Side-chain replacements in a minibinder against a GerMN domain-containing protein

The target is a GerMN domain-containing protein from Verrucomicrobiota.

Target sequence: MKTSLLCVLLGLFTLGMGGKPPVAIRFYVEGNRQDTETFSSPVHLENPPRDAFIEKIPVINERMIRAIYPFQAANGTWGCSFKLDEDGRISLDTFSGSRRGSSVVAMLSTQKHTRKVIDMVIDKQISDGVITIPYGLTELEISFLTKEFPVLGQSKNKKKKKETPSEEHPASPES

Starting minibinder: MIEIKVESAKKNGDAIQLDAKVNNKRYVMIKIENMLIIADDTIGQSDIDEEELRKKVLEKIEEYKEILDKQ

All structures and binding outcomes here are computed from models of the complex, not measured.

Suppose the first candidate changes the binder's valine 28 to threonine and isoleucine 43 to glycine. What happens to binding? It is predicted to stay put. Thr28, similar in shape to valine, still rests on the target's Phe71. Loop residue Ile43 lies against the target's Asn47, Ile118 and Met120, whereas glycine only grazes Met120, Val121 and Tyr135. The starting design remains the baseline, the best so far, on which each candidate is built.

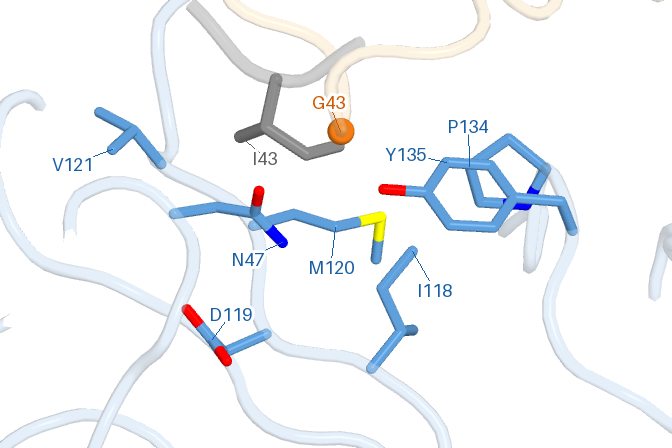
Isoleucine 43 to glycine near the target's Asn47, Ile118 and Met120, with the old side chain gray, the new one orange and target residues blue. Here and below, any dashes link polar atoms that lie close in one sampled model; the description keeps to bonds found in a majority of the models.

Does a candidate with methionine 35 to valine and isoleucine 43 to glycine bind better or worse? Far better, the prediction says. On the fourth strand, Val35 keeps methionine's contacts with the target's Val130 and Leu152 and adds Lys83. Gly43 again gives up isoleucine's packing, while the binder's Arg26 gains the target's Ala74. Compact, strand-favoring valine plausibly fits better, though neither replacement is tested alone. Both enter the baseline.

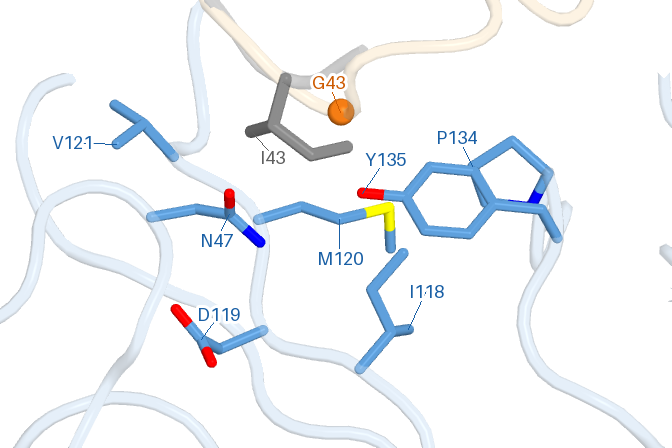
Isoleucine 43 to glycine, with the target's Ile118, Met120 and Tyr135.

Would glutamate 33 to arginine, with aspartate 40 to serine, be a gain or a loss? A large predicted loss. The binder's Glu33 hydrogen bonds from a loop to the backbone of the target's Gly153, while arginine finds no lasting contact. Position 40 only brushes the target's Pro134 and Tyr135 either way, so the missing bond is the likelier cause. Neither replacement is kept.

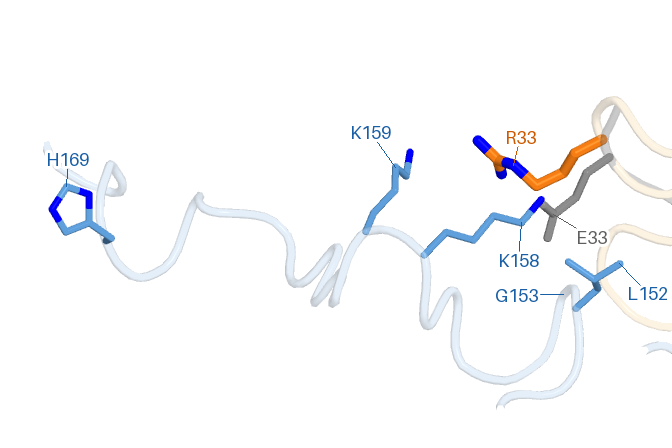
Glutamate 33 to arginine, near the target's Leu152, Gly153, Lys158 and Lys159.

Does serine 46 to lysine favor binding or disfavor it? Neither, in the model. Both loop residues merely skim the target's Asp123, so the opposite charges form no salt bridge. The binder's Glu50 also comes near that like-charged aspartate. The baseline stands.

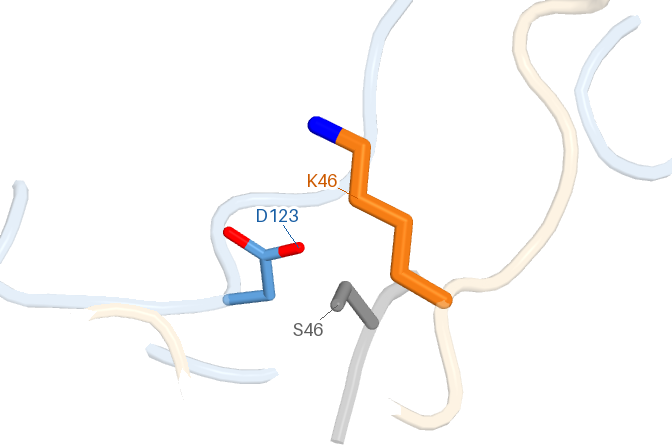
Serine 46 to lysine, beside the target's Asp123.

What happens if we change isoleucine 30 to threonine? Predicted binding decreases. On the third strand, Ile30 spans the target's Tyr69 and Phe71, but smaller, polar threonine reaches only Tyr69. The binder shifts, and despite new contacts through its Gln17 and Glu33, its Ala15, Val35 and Ile37 each lose a partner. The aromatic pair seems to need hydrophobic bulk here, and isoleucine stays.

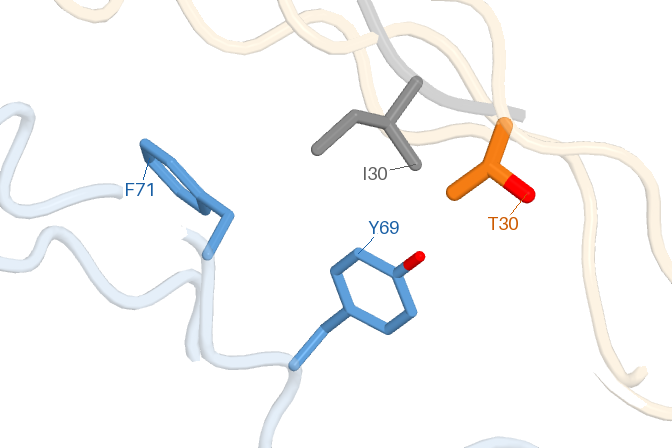
Isoleucine 30 to threonine, with the target's Tyr69 and Phe71.

Is a candidate with arginine 26 to proline and glutamine 45 to proline better or worse? It is expected to bind about the same. Pro26, on the third strand, takes over the contact with the target's Ala74, and Pro45, in a loop, the one with Val121. Neither contact appears to need a long polar side chain. The baseline is unchanged.

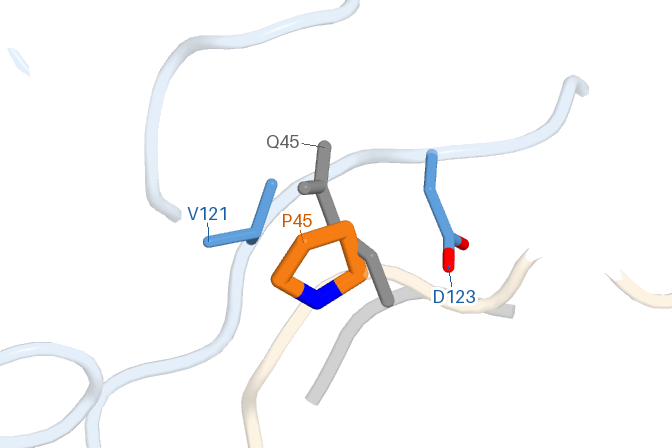
Glutamine 45 to proline, near the target's Val121 and Asp123.

Would glutamate 33 to lysine, with serine 46 to glycine, bring a gain or a loss? A large computed loss. Lys33 only grazes the target's Gly153, without the hydrogen bond, and Gly46 loses serine's faint touch on the target's Asp123. Glutamate can accept a hydrogen bond from a backbone amide, while lysine and arginine cannot, which may explain both results at position 33. Neither replacement carries forward.

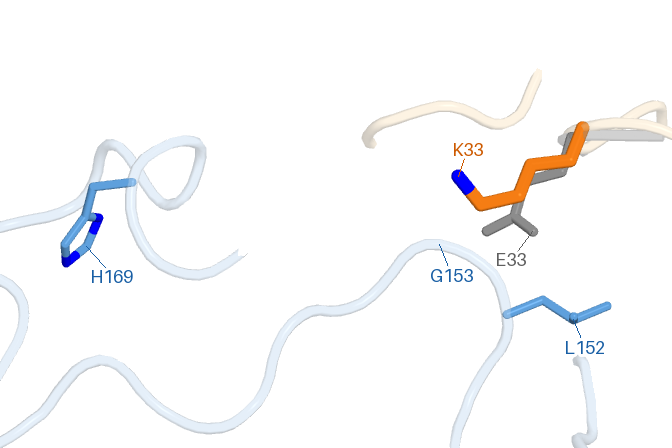
Glutamate 33 to lysine, with the target's Leu152 and Gly153.

Do glutamine 17 to arginine and aspartate 40 to asparagine favor binding or disfavor it? They are predicted to favor it. On the second strand, the baseline's Gln17 hardly meets the target's Gln72, whereas arginine, a long hydrogen bond donor, bonds to its backbone. Asn40 stays marginal beside the target's Pro134 and Tyr135, and the binder's Glu33 gains packing against the target's Leu152. The new bond may help, but so might removing a charge at position 40. This candidate becomes the baseline.

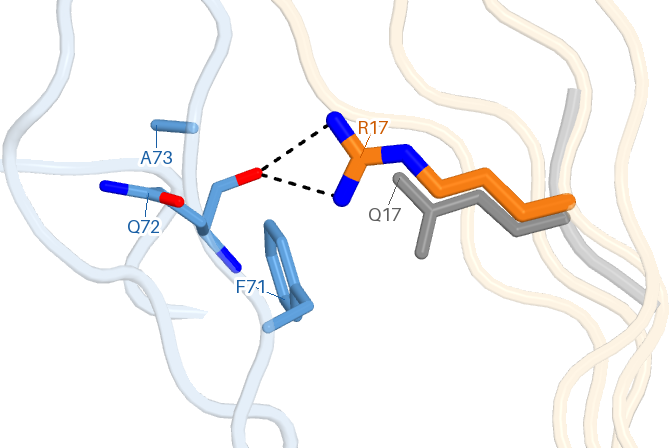
Glutamine 17 to arginine, beside the target's Phe71, Gln72 and Ala73.

Take glutamate 33 to lysine together with leucine 36 to phenylalanine. What happens to binding? It drops in the model. Lys33 holds neither Leu152 nor Gly153 of the target. On the fourth strand, Phe36 loses leucine's slight contact with the target's Asp128, and the binder's Glu50 approaches the like charge of the target's Asp123. Suspicion again falls on position 33, though it never changes alone. The baseline stays.

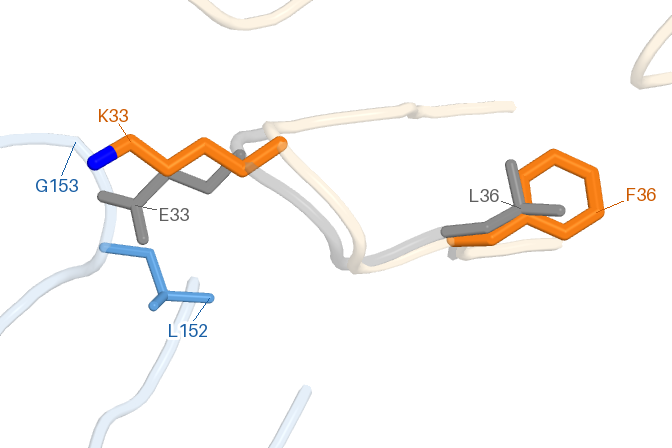
Glutamate 33 to lysine and leucine 36 to phenylalanine, with the target's Leu152 and Gly153.

Does a candidate with alanine 39 to isoleucine and glycine 44 to asparagine bind better or worse? Worse, by prediction. Ala39, on the fourth strand, nestles against the target's Phe71 and Pro134; isoleucine trades Phe71 for Thr132. Asn44 adds only glancing loop contacts with the target's Met120, Val121 and Asp123. The binder's Arg26, Val28 and Asp41 all lose contacts, suggesting that the added bulk pushes the surfaces apart. Both replacements are dropped.

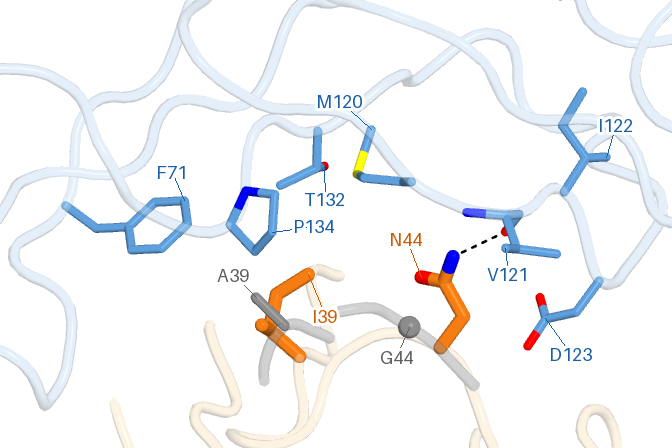
Alanine 39 to isoleucine and glycine 44 to asparagine, near the target's Phe71, Val121, Thr132 and Pro134.

Would isoleucine 32 to arginine, with serine 46 to glycine, be a gain or a loss? The predicted loss is large. On the third strand, Ile32 bridges the target's Tyr69 and Leu152; arginine leaves Tyr69 and lies against Leu152 and Gly153. The binder's Glu33 loses both its packing and its hydrogen bond, and Gly46 has no steady partner. A charge probably suits this hydrophobic spot poorly, but glycine 46 features in two large losses and may share the blame. The baseline holds.

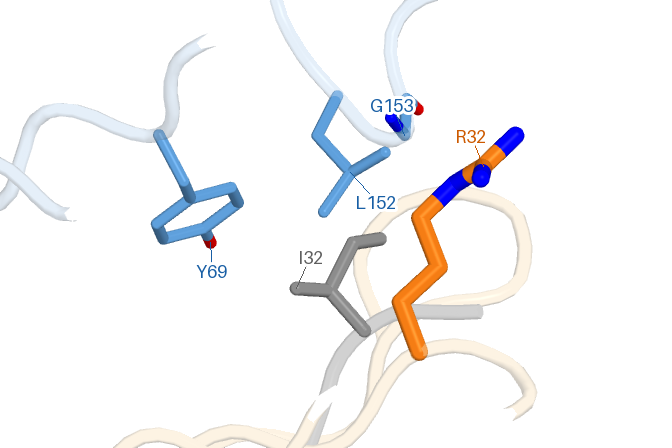
Isoleucine 32 to arginine, with the target's Tyr69, Leu152 and Gly153.

Do aspartate 41 to glutamate and arginine 54 to leucine favor binding or disfavor it? The model says they disfavor it. Loop residue Asp41 rests on the target's Asn75, while glutamate only skims Tyr135. On the binder's helix, uncharged leucine cannot keep Arg54's salt bridge to the target's Asp128. Either loss could matter, and neither replacement is kept.

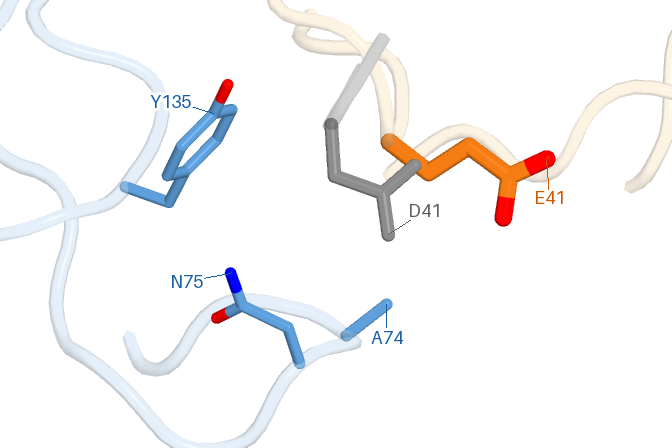
Aspartate 41 to glutamate, near the target's Ala74, Asn75 and Tyr135.

What happens with aspartate 41 to glutamine alone? Predicted binding increases. In place of the contact with the target's Asn75, Gln41 settles against Ala73 and Ala74 and hydrogen bonds to the backbones of Ala74 and Pro134. Glutamate has the same reach but makes no such bonds, so the neutral amide, able to donate as well as accept, is the likely advantage. Gln41 joins the baseline.

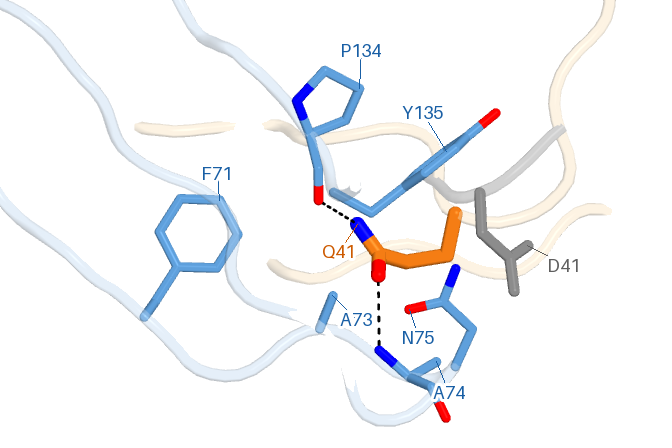
Aspartate 41 to glutamine, among the target's Ala73, Ala74, Asn75 and Pro134.

Is the candidate with glutamine 45 to histidine better or worse? Neither, as computed. Histidine exchanges packing against the target's Val121 for a light touch on Asp123, suggesting that the Val121 contact contributes little. Glutamine stays.

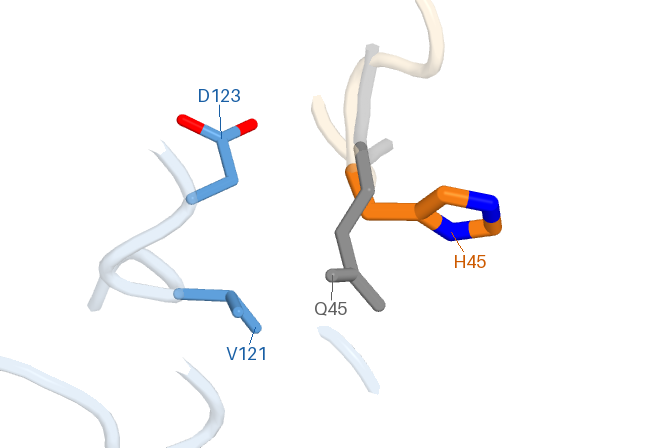
Glutamine 45 to histidine, beside the target's Val121 and Asp123.

Would glycine 43 to serine be a gain or a loss? Neither is predicted. Serine grazes the target's Tyr135, as glycine does, and also Asn47, but its hydroxyl finds no hydrogen bond there. The baseline keeps glycine.

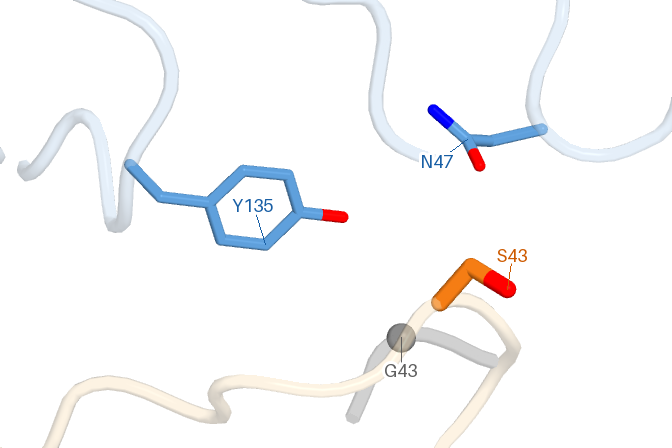
Glycine 43 to serine, near the target's Asn47 and Tyr135.

Does glutamine 45 to glutamate favor binding or disfavor it? Neither, it seems from the model. Glutamate has nearly the same shape and still lies against the target's Val121, and its charge appears to be tolerated. The baseline is unchanged.

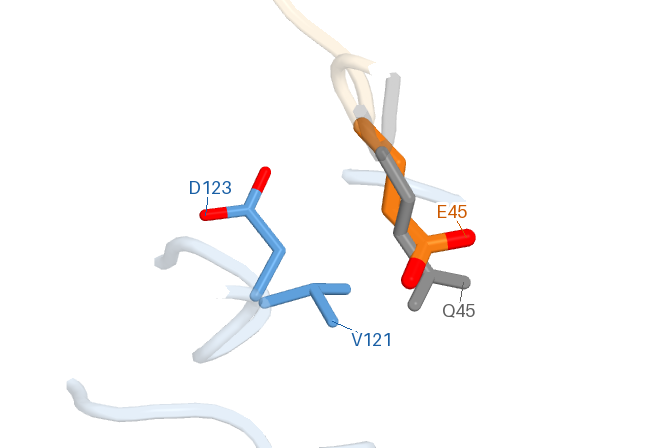
Glutamine 45 to glutamate, with the target's Val121 and Asp123.

Suppose we change isoleucine 37 to threonine and glutamine 45 to isoleucine. What happens to binding? It is expected to hold steady. On the fourth strand, Ile37 contacts the target's Tyr69, Phe71 and Ser81. Threonine loses Tyr69, keeps Phe71 and hydrogen bonds to Ser81, perhaps an even trade. Ile45 rests against the target's Val121 and Asp123. Neither replacement is adopted.

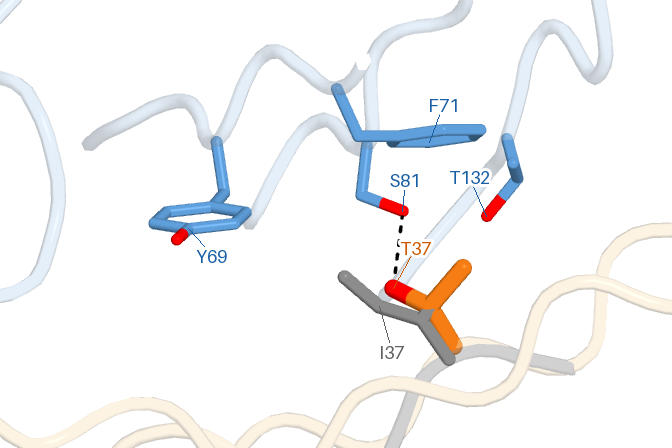
Isoleucine 37 to threonine, with the target's Tyr69, Phe71 and Ser81.

The best design overall is therefore the candidate that introduces Gln41, which also carries Arg17, Val35, Asn40 and Gly43. It is predicted to bind far better than the start, with a confidently modeled interface.

Final minibinder: MIEIKVESAKKNGDAIRLDAKVNNKRYVMIKIENVLIIANQTGGQSDIDEEELRKKVLEKIEEYKEILDKQ

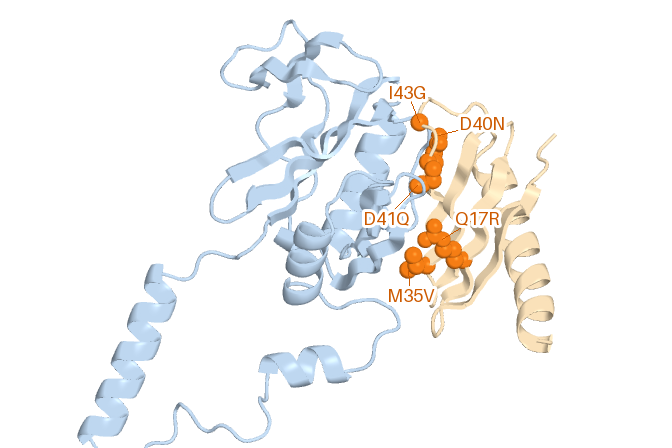
The final complex, with the target pale blue, the binder pale orange and side chains that differ from the start as orange spheres.

What does this target want? The predictions favor a hydrophobic strand face over its Tyr69, Phe71, Val130 and Leu152. The binder supplies this with isoleucines at 30 and 32, valine at 35 and small alanines at 15 and 39, while positions 28 and 37 appear to accept threonine.

Around that face, the predictions favor side chains that hydrogen bond to the target's backbone: the binder's Gln41 to Ala74 and Pro134, Arg17 to Gln72, and Glu33 to Gly153. The binder's helix adds salt bridges, from Glu50 to the target's Lys124 and from Arg54 to its Asp128. Binder position 45 tolerates varied side chains, and 43 does about equally well with glycine or serine.

The clearest thing to avoid is threonine at binder position 30. On the evidence of paired replacements, the predictions also discourage positive charge at 32 or 33, added bulk at 39 and 44, glycine at 46, and giving up the salt bridge at 54.